Side-chain changes in a minibinder against a halobacterial TrkA-N domain-containing protein

A valine projecting from a target helix marked the site examined here, for the first and second helices of the binder converged on it. The target was a TrkA-N domain-containing protein from Halobacteria, and the binder was a helical miniprotein of 81 residues.

Target sequence, possibly a single domain of the protein: MINPTPSNEPDPAEGAAATHYILGGAHIGVAIAERLRAEGQQVAIVDEPSPSEDIPSVVGDPAAMDVLAESGVEDASTVIAATKSDRRNLLIAQLVGVQFDVPRVLALVNDPSRRGAFADAGHEPLCVTTMLSEAVGEVV

Starting binder sequence: MSKAELNKRKFENFKKMLRELFKEPEDAKRALKTILKLAAFFIKVLGVRKELKKLLKTLAKTNPDAEILAKFVEEEIKKNQ

The predicted pose of the binder on its target:
């Protein structure tokens, strides 16, 4: 019996039907996505270069409007800006919140002094330094 | 909160983001296209061209990319008339 579905059905990477989008982060973004997927969540990544062959991904600059417009991010419940740059994550969070009206935007913040700028912008900062120091304190 | 009120808060935060982003000229350069799109949006929904131009003029004293952005914002406004 021949399957009539074409092998290039709407590519999840071009219009992924995902609940959570991880924007950037390379291997950190992949790790976040893998954890969420293991918990049964539908996830997609927007990054360049392509971060994983196993997770639905859109290849491109996660701070580029055109890339995000084609990614399906407008249907997301949650976006996580996870690049290594706090300033870039702030830009991504603004872009997503302004242009796509995503209801929940989290952003990784590496420098705690920038946490206020994210909170003032209405974004949920996830301060990596604070989370890491608390996690270490719990095990030592 | 009304849509207009929400957009005004988003605009105040956009101005804070611009101040942070322009502290590092390479970051501002890389983000220029996205900044232009956001600026055009706020001008369209809030009419804040003069306020945004004043901010960019201030930032341009420390970053020439802000002057380029101000010119592109003006061109974008002309397109939407």

That valine, V98, formed a nonpolar strip with target L90, L91 and L95, bordered by charged residues including R87, R88, D101 and D120. All structures and binding effects described here were computed rather than measured, and they may be mistaken. Each mutant was made from the incumbent, meaning the best design up to that point, and was compared with it.

1. F14R placed an arginine in the binder's first helix, where phenylalanine had only grazed target Q94. The change was expected to weaken binding, and the starting design remained the incumbent. The mutant could not be placed reliably on the target. So slight an original contact hardly explained the loss, although the ring may have supported the binder's own fold.

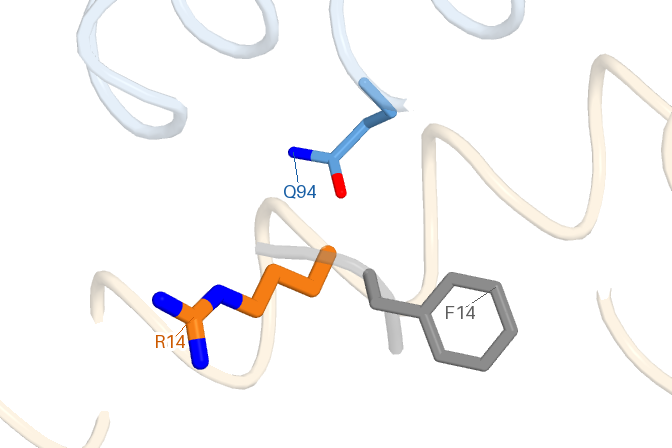
F14R overlaid on the incumbent's pose near target Q94, with the old side chain gray, the new one orange and target residues blue. In every panel, a dashed line is a polar contact in that particular model; the text counts only contacts that most of the models share.

2. T34L replaced a second-helix threonine that hydrogen-bonded to the backbone of target A63 and lay against target L91 and L95. In the model, T34L appeared to leave the binder worse at binding, and it was not kept. No dependable bound arrangement emerged. Leucine is larger and lacks a hydroxyl, so it probably forfeited the hydrogen bond while crowding a confined space.

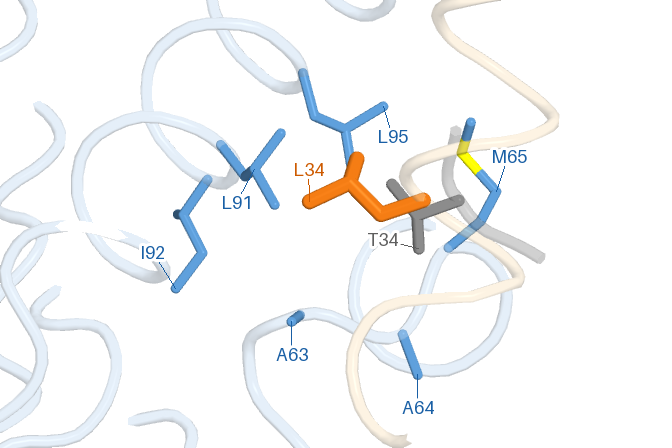
T34L among target A63, M65, L91 and L95.

3. E20I altered a first-helix glutamate that touched target L90 and hydrogen-bonded through its backbone to target R87. The predicted hold on the target was neither tighter nor looser, and the incumbent stood. Isoleucine preserved both interactions and also leaned on that arginine. A main-chain bond and nonpolar packing require no carboxylate, which may explain the tolerance.

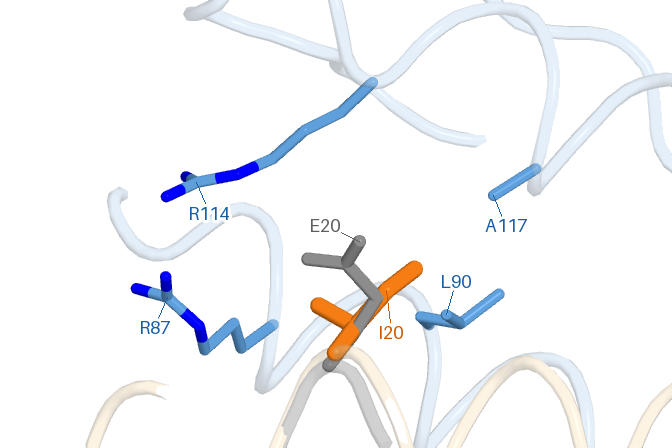
E20I beside target R87, L90, R114 and A117.

4. E20I was next combined with K37L and L38F. Binder E20 had met target R87 and L90, while in the second helix K37 had rested on target M65, and L38 on target L95, V98 and Q99. With these changes in place, the binder was predicted to bind more loosely, and the set was discarded. Its position on the target was uncertain. Since E20I alone had been neutral, suspicion fell on the other two changes, perhaps on a phenyl ring too bulky for the leucine's space.

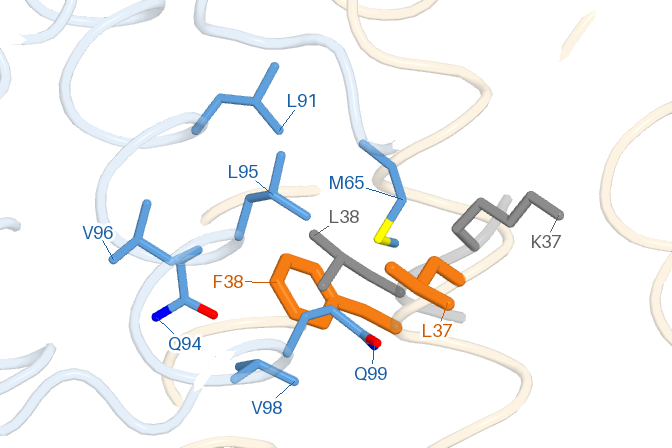
L38F and K37L overlaid on the incumbent's pose near target M65, L95, V98 and Q99.

5. L38G removed the binder side chain lying across target L95, V98 and Q99. Its computed effect on binding was detrimental, so leucine stayed. No convincing complex was obtained. Glycine would leave this largely nonpolar patch uncovered and also tends to destabilize helices, and either effect could have contributed.

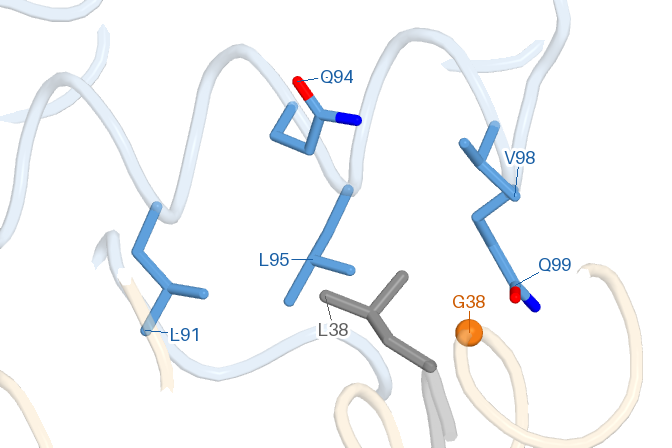
L38G facing target L95, V98 and Q99.

6. K3E and F14N together altered the first helix, where K3 had formed a salt bridge with target D101 and F14 had brushed target Q94. In the prediction, the pair rendered the binder less sticky toward the target, and neither was retained. The binding geometry remained unresolved. Repulsion from the aspartate and loss of the aromatic ring were both plausible causes, which this mutant could not separate.

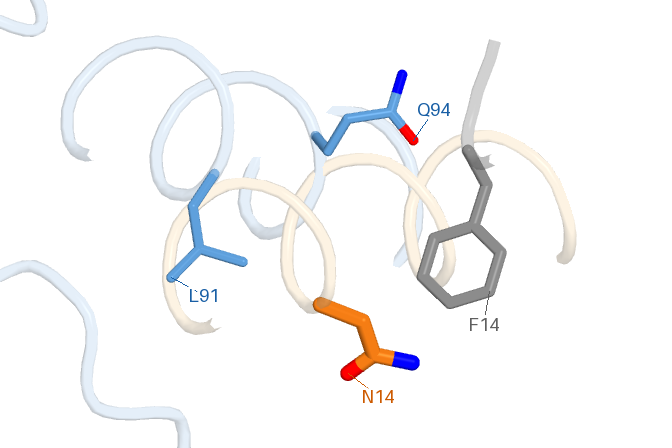
F14N overlaid on the incumbent's pose near target L91 and Q94.

7. K23H exchanged a lysine at the end of the first helix that scarcely reached target R87. The change was expected to weaken binding and was set aside. The mutant had no trustworthy placement, and the lysine's marginal contact offered no explanation.

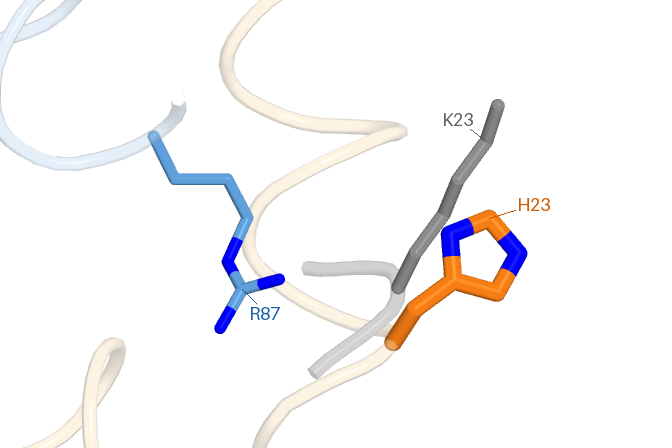
K23H near target R87.

8. A31D introduced a carboxylate into the second helix, where alanine had sat against target L91. In the model, A31D appeared to leave the binder far better at binding, and this mutant became the incumbent. Aspartate kept the leucine contact while packing against target R88 and forming a salt bridge with it. Pairing with that arginine, which had lain close to the like-charged binder R30, probably outweighed the cost of approaching the acidic target D61.

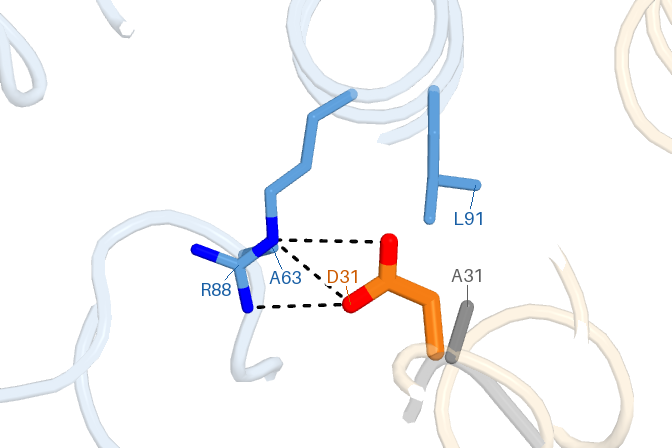
A31D beside target A63, R88 and L91.

9. F14T, T34I and F42T were made together. In the incumbent, F14 had a backbone hydrogen bond to target Q94, T34 engaged target A63, L91 and L95, and F42 covered target V98. The predicted hold on the target was far looser, and the changes were dropped. No reliable pose was found. The loss of two aromatic rings and the hydroxyl at binder position 34 may have compounded, but their shares could not be assigned.

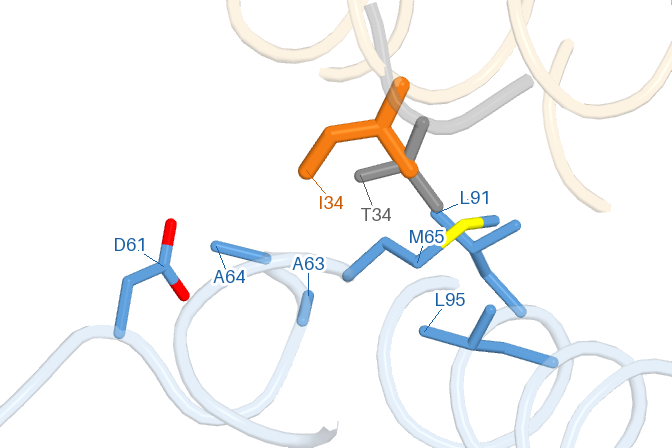
T34I overlaid on the incumbent's pose near target A63, M65, L91 and L95.

10. K10R was paired with E26G. Binder K10, in the first helix, had hydrogen-bonded to the backbone of target G97, touched V98 and formed a salt bridge with D101, whereas the binder's loop residue E26 had no lasting target contact. Once both changes were made, the binder was predicted to bind more tightly, and both were carried forward. Arginine reproduced the lysine's interactions, binder K3 regained a salt bridge to target D101, and binder E24 ceased packing against target R87. These shifts did not clearly explain the gain, though glycine may have eased the turn between the helices.

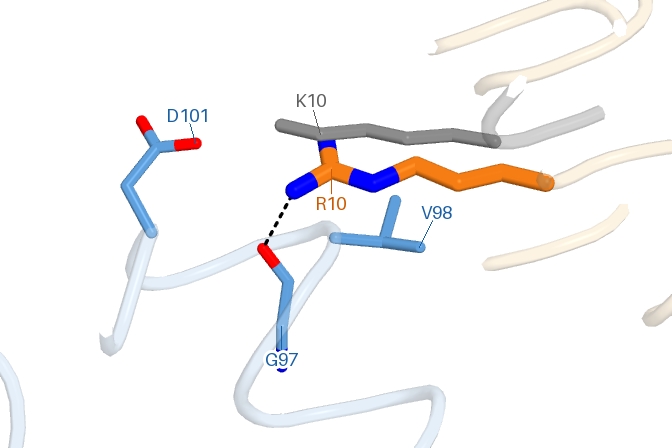
K10R beside target G97, V98 and D101.

11. D27I, L36A and N80L altered the binder's loop, second helix and fourth helix, respectively. Only D27 had steadily engaged the target, through packing and a salt bridge with R87. The computed effect on binding was favorable, and the triple mutant became the incumbent. Isoleucine barely reached target R87, but binder L21 and E24 gained backbone hydrogen bonds to it, and L21 settled against target L90. The binder lost the K3 salt bridge, the E20 backbone bond and the packing of R30 on target R88. A reseating of the loop region may have repaid these losses, although no single change could be credited.

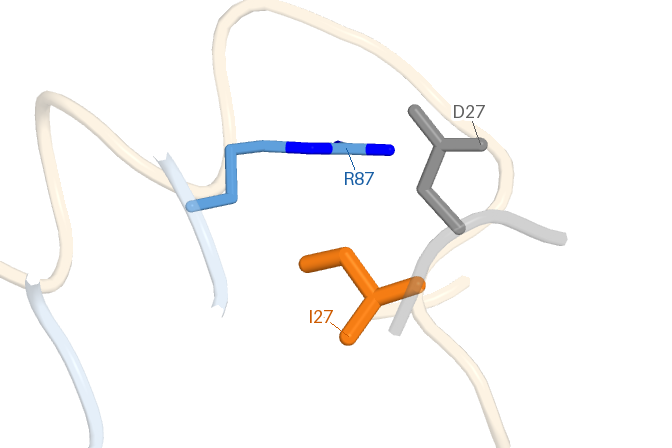
D27I near target R87.

12. R10K restored lysine where the binder's arginine contacted target G97, V98 and D101. In the prediction, this rendered the binder no more or less sticky, and arginine was retained. Lysine made the same interactions, so either long, cationic side chain apparently sufficed. This pointed to E26G as the likelier source of the gain in mutant 10, although the background had since changed.

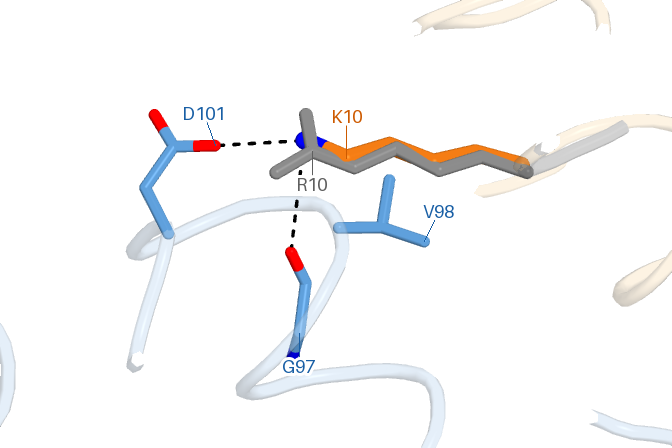
R10K beside target G97, V98 and D101.

13. E24Q neutralized a binder loop residue that had a backbone hydrogen bond to target R87 and a salt bridge with target R114. It was expected to leave binding as it was, and the incumbent stood. Glutamine kept the backbone bond and hydrogen-bonded to target R114, while binder E20 lost its own salt bridge to that arginine. A neutral polar partner therefore seemed adequate here.

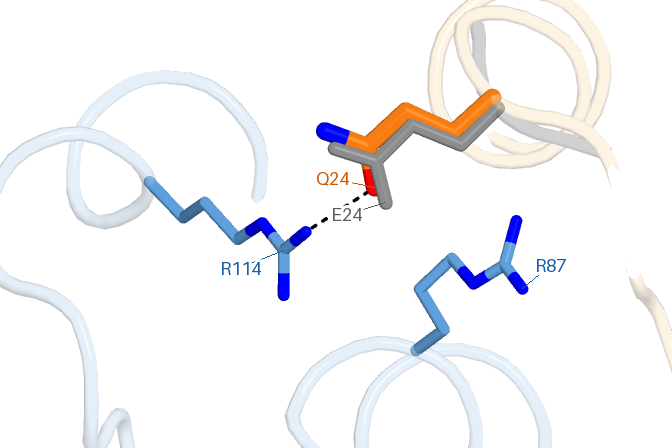
E24Q with target R87 and R114.

14. T34Y and F41L modified the second helix, where T34 had bonded to the target A63 backbone beside L91 and L95, and F41 had rested on target V98. In the model, the pair appeared to leave the binder far worse at binding, and it was rejected. Tyrosine instead hydrogen-bonded to target D61 and lay along D61, A63 and A64, while the new leucine hardly reached V98. Binder K37 and L38 also lost contact with target M65 and Q99, respectively. An oversized residue at one position and a shortened one at the other may have unseated the helix.

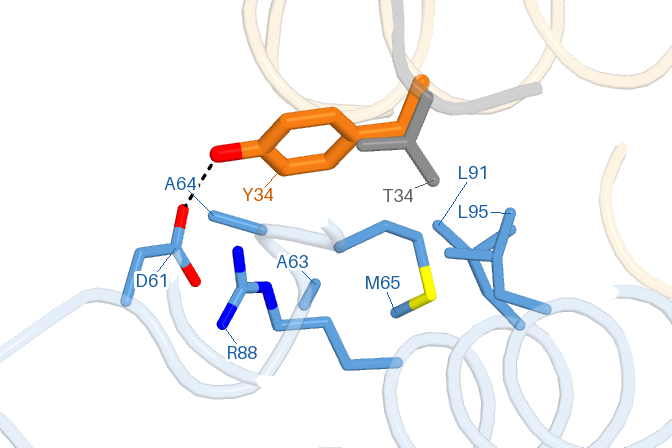
T34Y among target D61, A63, A64, L91 and L95.

15. I27F and F41E replaced a loop isoleucine that skimmed target R87 and a phenylalanine that lay on target V98. The predicted hold on the target was much looser, so neither was kept. Binder F27 packed against the arginine, but E41 merely grazed target Q99. Binder K16 lost its hydrogen bond to the target D120 backbone, and T34 and L38 lost their packing on target L95 and Q99, respectively. Substituting a charge for the ring covering the valine was the likelier cause, though it was not tested alone.

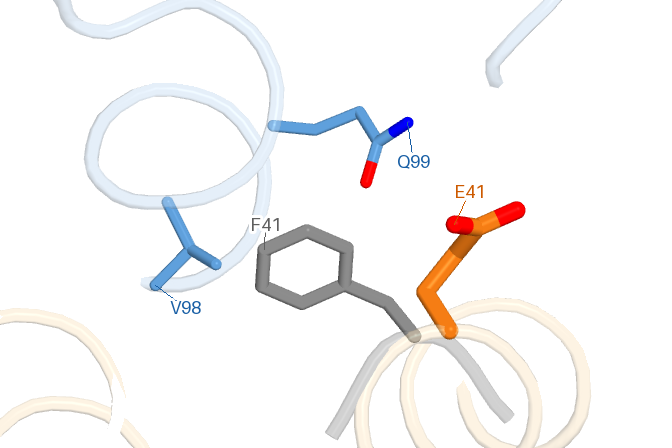
F41E near target V98 and Q99.

16. M17N was combined with P25S. In the first helix, M17 had spanned target L90, L91 and Q94, while the loop proline had a backbone hydrogen bond to target R87. With both replaced, the binder was predicted to bind more loosely, and the incumbent remained. Asparagine hydrogen-bonded to target Q94 and still touched L90 but not L91, and serine scarcely met R87. Binder F14 gained packing on target Q94, whereas K16 parted from target D120. The new polar bond probably could not offset reduced nonpolar coverage and a less firmly held loop.

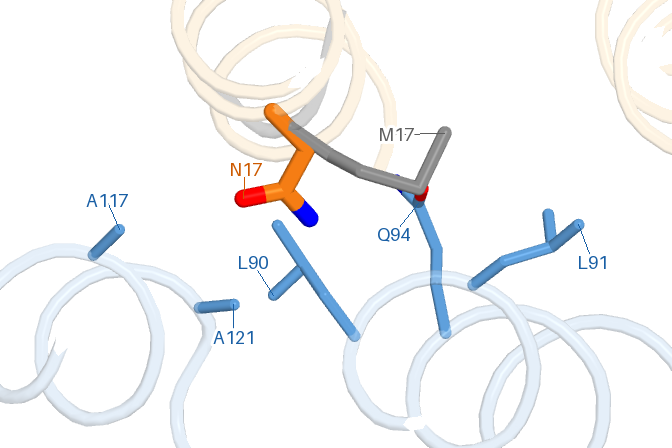
M17N facing target L90, L91 and Q94.

17. K3E, A39G and L80N changed binder positions in the first, second and fourth helices, none of which then had a persistent target contact. Their computed effect on binding was neutral, and they were not adopted. The new residues likewise made no lasting contact. By inference, N80L had mattered little in mutant 11, and the K3 salt bridge was dispensable in this background.

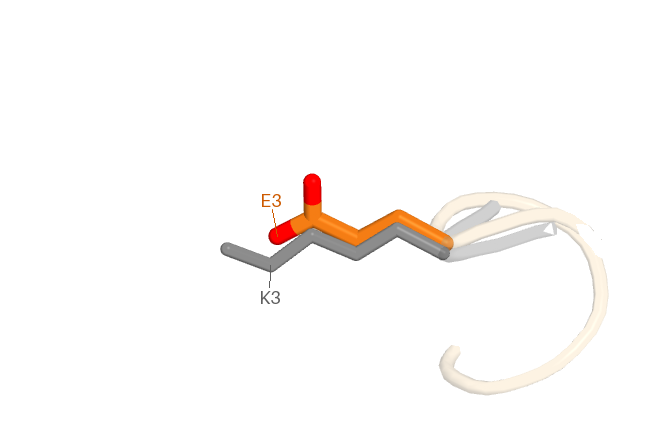
K3E, with no target residue close enough to be drawn.

18. L21G, R30Y and K37E were introduced together. Binder L21 had packed on target R87 and L90, with a backbone bond to the former, and binder K37 had touched target M65. Binder R30 had formed salt bridges with target E48 and D61, despite lying near R88. In the prediction, the changes rendered the binder far less sticky, and all were discarded. Glycine barely met target R87 and tyrosine made no steady contact, although glutamate still reached M65. Contacts along the first helix rearranged, with binder R10 losing its salt bridge and N13 switching its hydrogen bond from target A121 to A117. Lost leucine packing and lost charge pairing were both likely contributors.

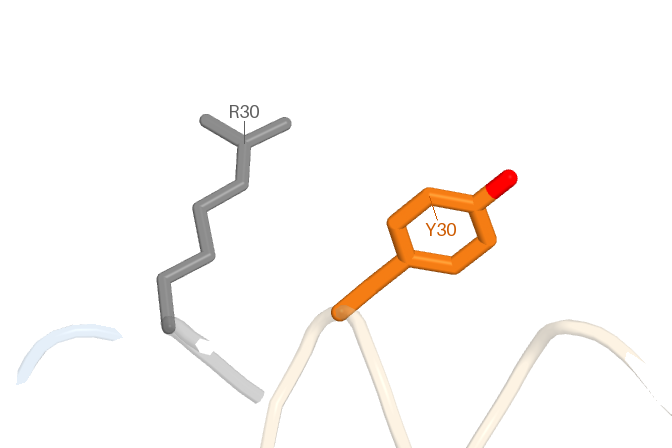
R30Y with the incumbent overlaid on the mutant's pose and no target residue close enough to be drawn.

19. N13Y, K37H and F42I replaced an asparagine that touched target A121 and hydrogen-bonded to its backbone, a lysine resting on target M65, and a phenylalanine on target V98. The combination was expected to weaken binding and was not kept. Tyrosine spread over target D120, A121 and G122 without the hydrogen bond, while histidine and isoleucine retained their predecessors' partners. Binder K16 lost its hydrogen bond, E20 lost its salt bridge, and L38 traded target Q99 for Q94. The bulky tyrosine may have disturbed nearby polar contacts, but its effect was not isolated.

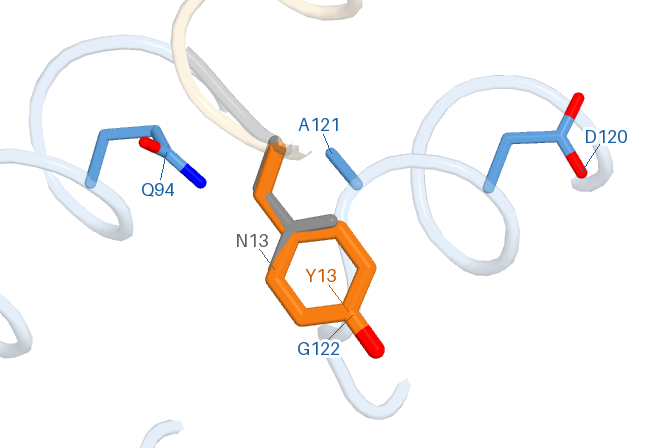
N13Y beside target D120, A121 and G122.

The best design overall was mutant 11, which carried K10R, E26G, D27I, A31D, L36A and N80L. It was predicted to bind far better than the starting design, and its interface was modelled with confidence.

Final binder sequence: MSKAELNKRRFENFKKMLRELFKEPGIAKRDLKTIAKLAAFFIKVLGVRKELKKLLKTLAKTNPDAEILAKFVEEEIKKLQ

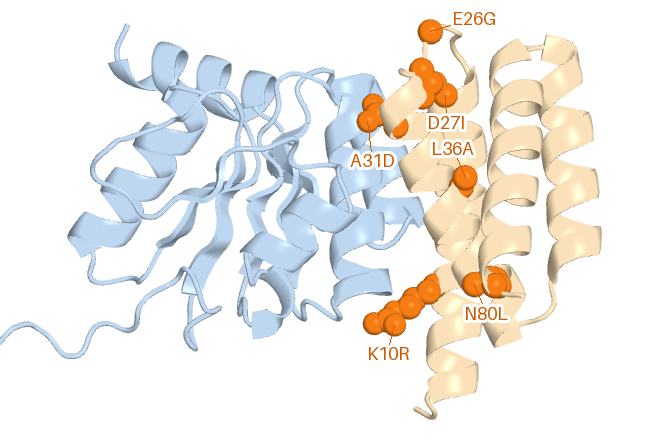
The whole final complex, with the target pale blue, the binder pale orange and side chains differing from the start as orange spheres.

Taken together, the predictions favored a binder that covered the target's nonpolar strip with substantial hydrophobic side chains. Binder M17, L21 and I35 lay over the end formed by target L90 and L91, binder L38 spanned target L95 and V98, and binder F41 and F42 enclosed the valine. Within this surface, binder position 34 appeared to need a small hydroxyl-bearing residue, threonine, to reach the backbone of target A63.

Around the strip, the predictions favored complementary polar groups. The best-supported was aspartate at binder position 31, opposite target R88, the only change that improved predicted binding on its own. Lysine or arginine at binder position 10 served target D101 equally well, binder R30 paired with target E48 and D61, and binder N13 and K16 bonded to the backbones of target A121 and D120. Target R87 could be held by backbone hydrogen bonds from binder positions 21, 24 and 25 without a salt bridge, and the charges at binder positions 20 and 24 each seemed dispensable when tested.

The predictions disfavored leucine at binder position 34, glycine at 38, arginine at 14 and histidine at 23, the last two despite little direct contact with the target. Less certainly, because the evidence came from combined changes, they also argued against other bulky residues at 34, removal of the aromatic rings at 41 and 42, shorter side chains at 17 and 21, and tyrosine in place of the polar residues at 13 and 30.